A binder for this NlpC/P60 domain-containing protein has to cover a patch of aliphatic and aromatic side chains while accommodating the charged residues and exposed backbone around it. The chemical problem is to shield the nonpolar surface from water without leaving polar groups stranded. Everything said here about structures and binding outcomes is computed rather than measured.

The target sequence is MWGGTQDNGFDCSGLIQYAYGQHGIRLPRMSRDQAHAGAEVTPVADALRPGDILLFSARPGAGVTHVGLYVGELKFIHSSNRGVKLSRLDPADPEGAYWLDRWVGARRVIP

The starting design, a 63-residue minibinder, is MSKKKKKRKKLLKSIFSFFKDELEKTISIAKNSGSGSRESIEASKEDYNEFLDVYKKFERALN

Here is the predicted structure of the unmutated complex.
Amino acid sequence: MWGGTQDNGFDCSGLIQYAYGQHGIRLPRMSRDQAHAGAEVTPVADALRPGDILLFSARPGAGVTHVGLYVGELKFIHSSNRGVKLSRLDPADPEGAYWLDRWVGARRVIP
Amino acid sequence: MSKKKKKRKKLLKSIFSFFKDELEKTISIAKNSGSGSRESIEASKEDYNEFLDVYKKFERALN
Repeated sequence: MWGGTQDNGFDCSGLIQYAYGQHGIRLPRMSRDQAHAGAEVTPVADALRPGDILLFSARPGAGVTHVGLYVGELKFIHSSNRGVKLSRLDPADPEGAYWLDRWVGARRVIP
Repeated sequence: MSKKKKKRKKLLKSIFSFFKDELEKTISIAKNSGSGSRESIEASKEDYNEFLDVYKKFERALN
């Protein structure tokens, strides 16, 4: 599988779709459509549960352009143009501020 | 623990194992391709180790 070769919504959402699809949870291919999958979760740290899909927007008004999988402890896994990586939602972390600024929603697809 | 909660936990364990393997692959590709810098390889190893720590804590809830 060739994931993370482009910095767009297809690679990130394809990874999430594949991971869940292996377990019979079918998700749409595109990040913008995954934004409506499952149940809505308020995008605050206390509401998150491992397995939730995090929704990000690259800029105001762009809609959902990137997705990741929340794994707990303010950490999530996602596809980048350099491969699968772990990132943070922790404001004390330099990258955390970047992702927090872009965080626009969360979805729960495990019942 | 209810049947539903047990099934959810089993599913998450499998998904976490998948991502553990994907993080390992990222490290291998960086090492073998010659295109990965030393800094990039170390960053990927750090991601792997941080994920293992989260995964261990998740599994500890089973005990």

The binder meets the target with two helices. In what follows, changed positions belong to the binder, and the residues they contact belong to the target. Each step is made on the running best and compared with it.

The first step changes T to Y at position 26 and F to D at position 51. T26 hydrogen-bonds to the V84 backbone, and F51 rests against V71, I77 and L86. The result is a far poorer predicted binder, with no reliable placement on the target. Burying a carboxylate and crowding a backbone contact are both plausible causes.

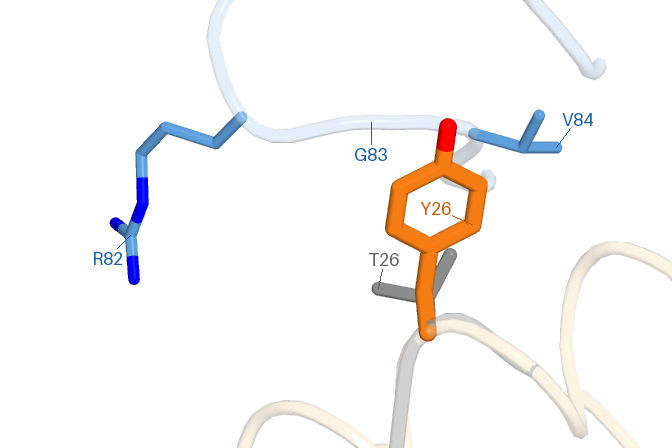
T to Y at position 26 is shown by target R82, G83 and V84, with the old side chain gray, the new one orange and target residues blue. Only one of the repeated predictions is pictured each time, with dashes for its possible hydrogen bonds; the discussion ignores those that don't recur across predictions.

The second step changes L to I at position 11, which touches H23 and I110, and V to L at position 54, which touches V71. The prediction is essentially unmoved, and the starting design stays. I11 adds I25, while L54 trades V71 for E73 and K75. Both sites seem to tolerate similar aliphatic groups.

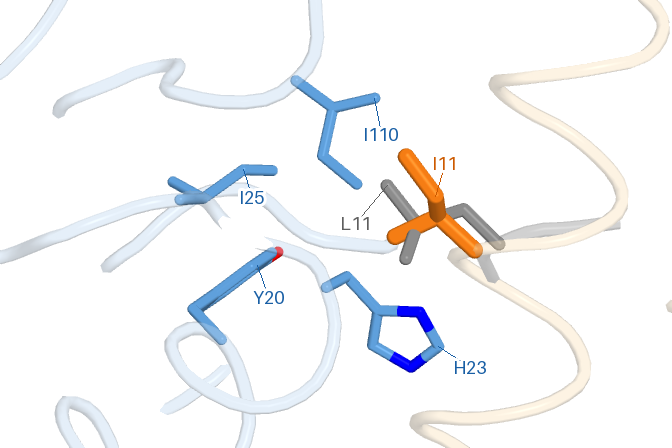
L to I at position 11 is shown with target Y20, H23, I25 and I110.

The third step changes G to I at position 36 and S to E at position 40, neither of which has a steady partner. This design comes out ahead in the prediction and becomes the running best. E40 forms a salt bridge with R82, and I36 grazes the same arginine. The charge pair is the likelier cause, although it is not tested alone.

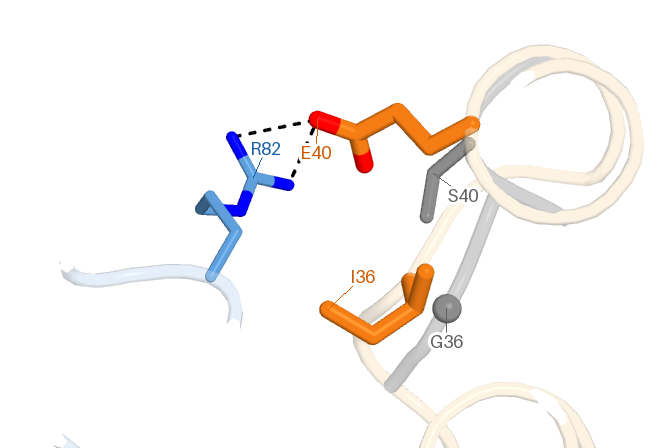
S to E at position 40 and G to I at position 36 are shown with target R82.

The fourth step changes R to K at position 8, E to A at 40, D to L at 47 and N to S at 49. R8 touches I110 and the like-charged R49, E40 pairs with R82, D47 hydrogen-bonds to the L86 backbone, and binder N49 is free. The set underperforms badly in silico and is dropped. K8 gains a hydrogen bond to the P111 backbone, but A40 loses the salt bridge and L47 merely leans on L86. Removing both carboxylates probably outweighs the gain.

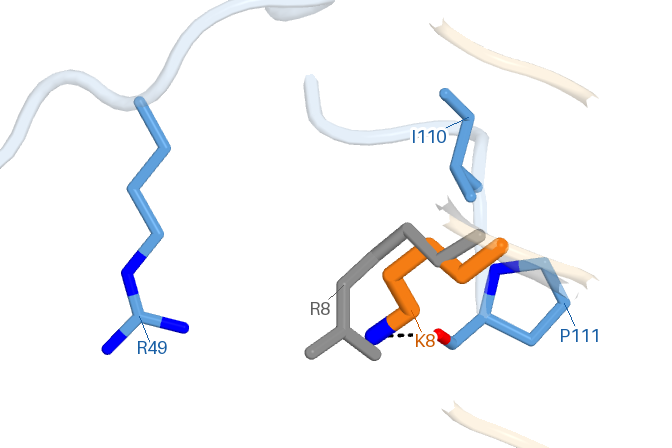
R to K at position 8 is shown with target R49, I110 and P111.

The fifth step changes R to L at position 8, beside R49 and I110, and D to W at position 47, beside L86. The pair is predicted to destabilize the complex severely and is discarded. L8 keeps I110, and W47 lies against K85 and L86 without the hydrogen bond. Added nonpolar bulk appears to be a poor substitute for polar groups here.

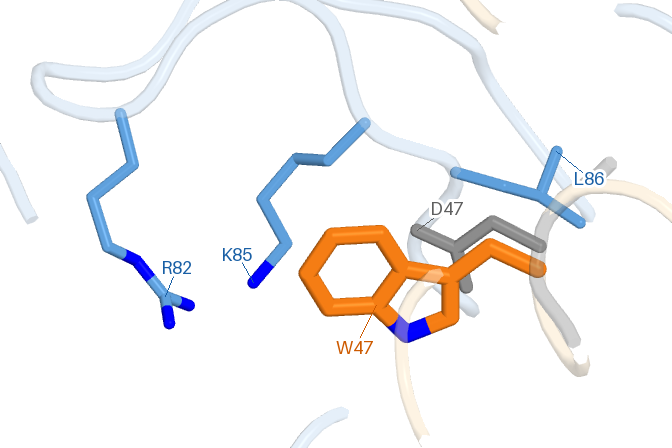
D to W at position 47 is shown with target R82, K85 and L86.

The sixth step changes L to D at position 11, F to S at 16, L to R at 23 and D to Q at 53. The first three touch H23 and I110, V71, and V84 and K85, respectively, while D53 sits near the like-charged E73. The design falls far behind in the prediction and is not kept. The binder shifts, D11, S16 and Q53 have no steady partners, and R23 retains only V84. Stripping the first helix of hydrophobic side chains probably unseats it.

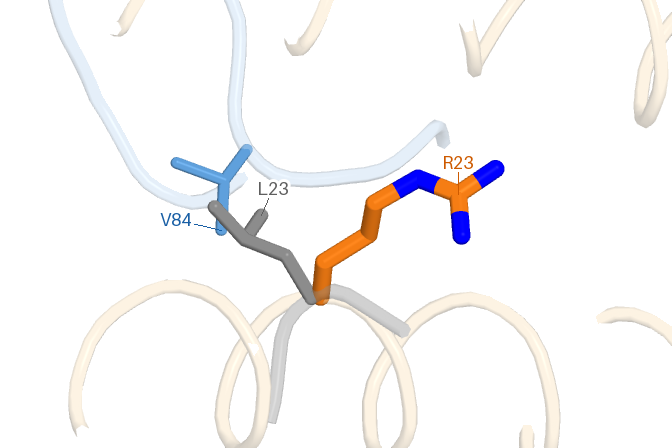
L to R at position 23 is shown with target V84, the old binder laid onto the new pose.

The seventh step changes R to Q at position 8, still next to R49 and I110, and V to I at position 54, next to V71. The outcome is a better predicted binder, which becomes the running best. Q8 keeps I110 and hydrogen-bonds to the P111 backbone, while I54 moves toward E73. Relief of repulsion from R49 may help, though L8 also removed that charge in a poorer design.

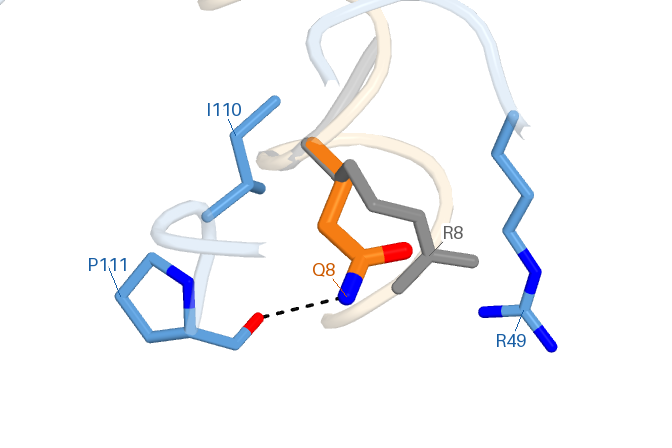
R to Q at position 8 is shown with target R49, I110 and P111.

The eighth step changes K to E at position 5, F to M at 16, L to F at 23 and F to Y at 51. K5 is free, F16 touches L69 and V71, L23 touches V84 and K85, and F51 touches V71 and I77. Together they are predicted to stabilize the complex, and all are carried forward. F23 extends to I77 and L86, Y51 reaches L86, M16 keeps V71, and E5 remains free. Fuller coverage of the target's strands plausibly explains the gain, which comes despite the loss of binder D47's hydrogen bond.

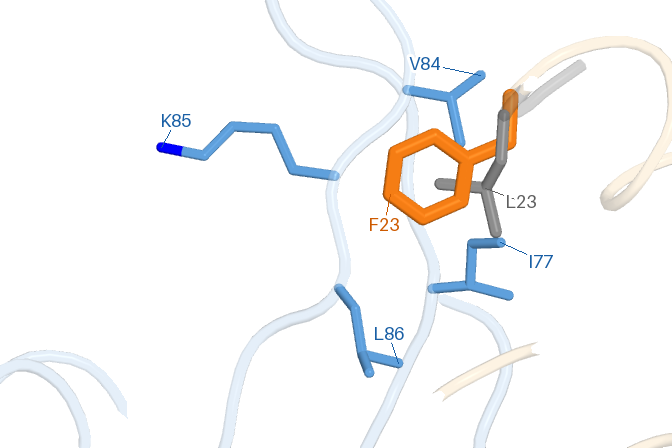
L to F at position 23 is shown with target I77, V84, K85 and L86.

The ninth step changes S to G at position 14, which brushes H23, and Y to F at position 48, which has no steady partner. The design performs about equally in silico and is not adopted. G14 still brushes H23 and F48 stays free, so neither hydroxyl seems important.

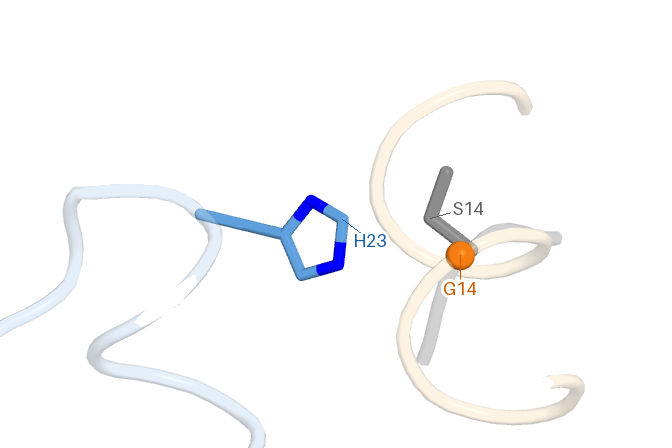
S to G at position 14 is shown with target H23.

The tenth step changes K to R at position 7, I to V at 41 and N to S at 49, all without lasting target contacts. Predicted binding holds level, and the running best stands. Only R7 reaches the target, skimming P111, probably too lightly to matter.

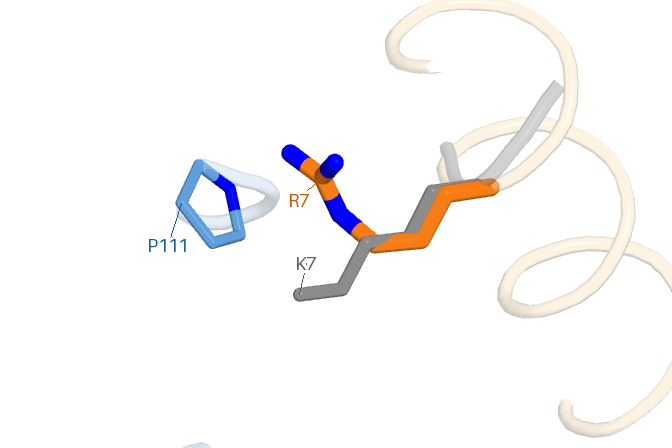
K to R at position 7 is shown with target P111.

The eleventh step combines K to R at the free position 7 with S to G at position 14, near H23. The prediction is again a tie, and neither change is kept. R7 now hydrogen-bonds to the P111 backbone, but binder L11 and Y51 lose I110 and V71, respectively. A bond at the exposed rim may be worth little.

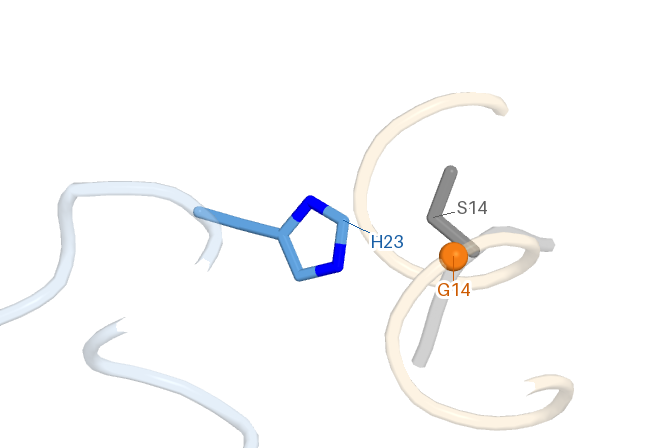
S to G at position 14 is shown beside target H23.

The twelfth step changes S to T at position 17 and E to K at position 46, both clear of the target. Predicted stability barely differs, leaving the running best in place. Neither new residue finds a partner, which may be why even a charge reversal is tolerated.

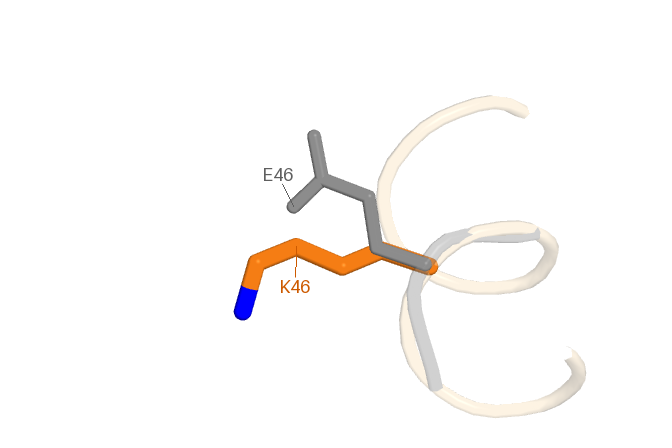
E to K at position 46 is shown, with no target residue close enough to draw.

The thirteenth step changes K to E at position 45, F to V at 58 and N to Q at 63, none in steady contact with the target. This design outperforms the running best in silico and replaces it. The new residues are equally detached, so the contacts do not explain the improvement.

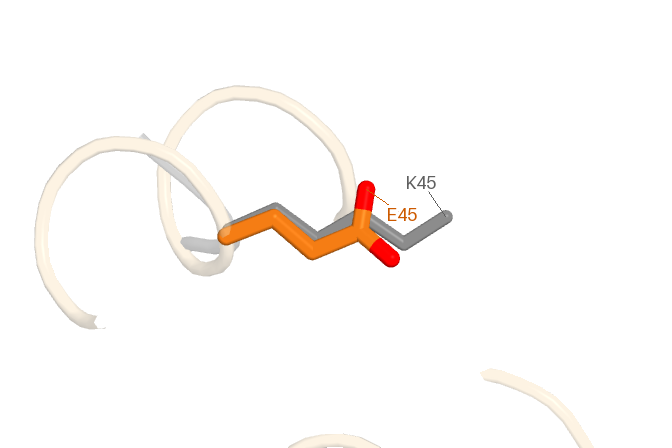
K to E at position 45 is shown, with no target residue in drawing range.

The fourteenth step changes E to I at position 22, F to D at 23, I to Q at 29 and D to V at 47. E22 touches F10, F23 spans I77, V84, K85 and L86, I29 is free, and D47 now pairs with R88. The variant is a poorer predicted binder and is set aside. I22 reaches L15 and V84, but D23 keeps only V84, V47 cannot form the salt bridge, and binder T26 loses its hydrogen bond. Replacing a well-packed ring with a charge is a likely contributor.

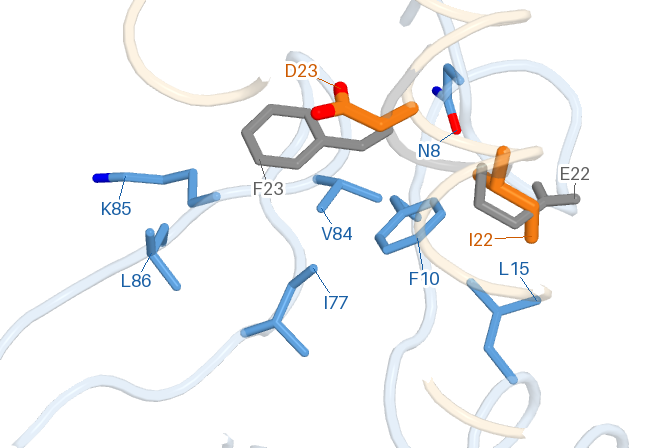
F to D at position 23 and E to I at position 22 are shown with target F10, L15, I77, V84, K85 and L86.

The fifteenth step reverts M to F at position 16, on V71, and F to L at position 23, on I77, V84, K85 and L86. The reversion comes out behind in the prediction and is not retained. F16 regains L69, but L23 falls short of L86. This supports M16 and F23 as a pair, perhaps through the ring's longer reach.

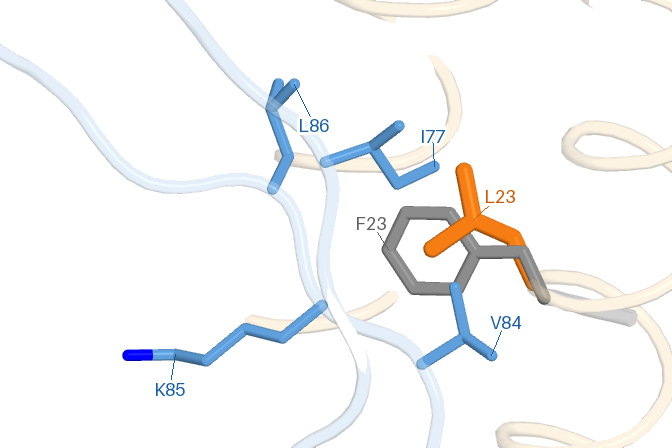
F to L at position 23 is shown with target I77, V84, K85 and L86.

The sixteenth step changes Q to W at position 8, I to F at 15, E to Y at 22 and E to Q at 40. Q8 contacts I110 and P111, I15 nestles among A19, Y20, H23 and L69, E22 touches F10, and E40 pairs with R82. The set is predicted to destabilize the complex greatly and is abandoned. W8 and Y22 hydrogen-bond to the backbones of P50 and F10, and F15 trades L69 for I110. However, the salt bridges to R82 and R88 vanish, as does binder T26's hydrogen bond. The added rings may disturb the fit, and Q40 lacks the charge to pair with R82.

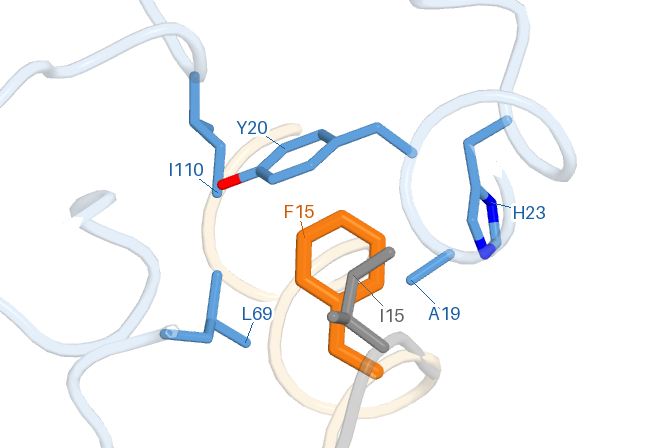
I to F at position 15 is shown with target A19, Y20, H23, L69 and I110.

The best design overall comes from the thirteenth step and includes the changes of the third, seventh and eighth. It is a far better predicted binder than the start, with a confidently modelled interface.

Its sequence is MSKKEKKQKKLLKSIMSFFKDEFEKTISIAKNSGSISREEIEASEEDYNEYLDIYKKVERALQ

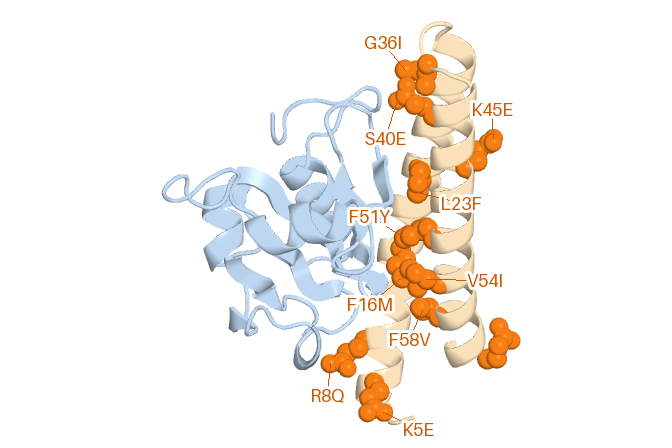
The whole final complex is shown with the target pale blue, the binder pale orange and side chains that differ from the start as orange spheres.

The predictions favor a continuous hydrophobic face on the binder. L11, I15, F18 and F19 cover the target's helical surface from L15 to H23, while M16, F23, Y51 and I54 cover its strands around V71, I77 and L86. Aromatic rings suit positions 23 and 51, and aliphatic groups suit 11 and 54. Around this core, the favored binder residues are polar: neutral Q8 and small T26 for the backbones of target P111 and V84, acidic E40, D47 and E50 for target R82, R88 and K75, and basic K57 for target E73. Since changes came in groups, individual contributions remain inferred. The predictions argue against putting charges in the hydrophobic face, removing the carboxylates at 40 and 47, and adding bulky rings at the rim simply to gain contacts.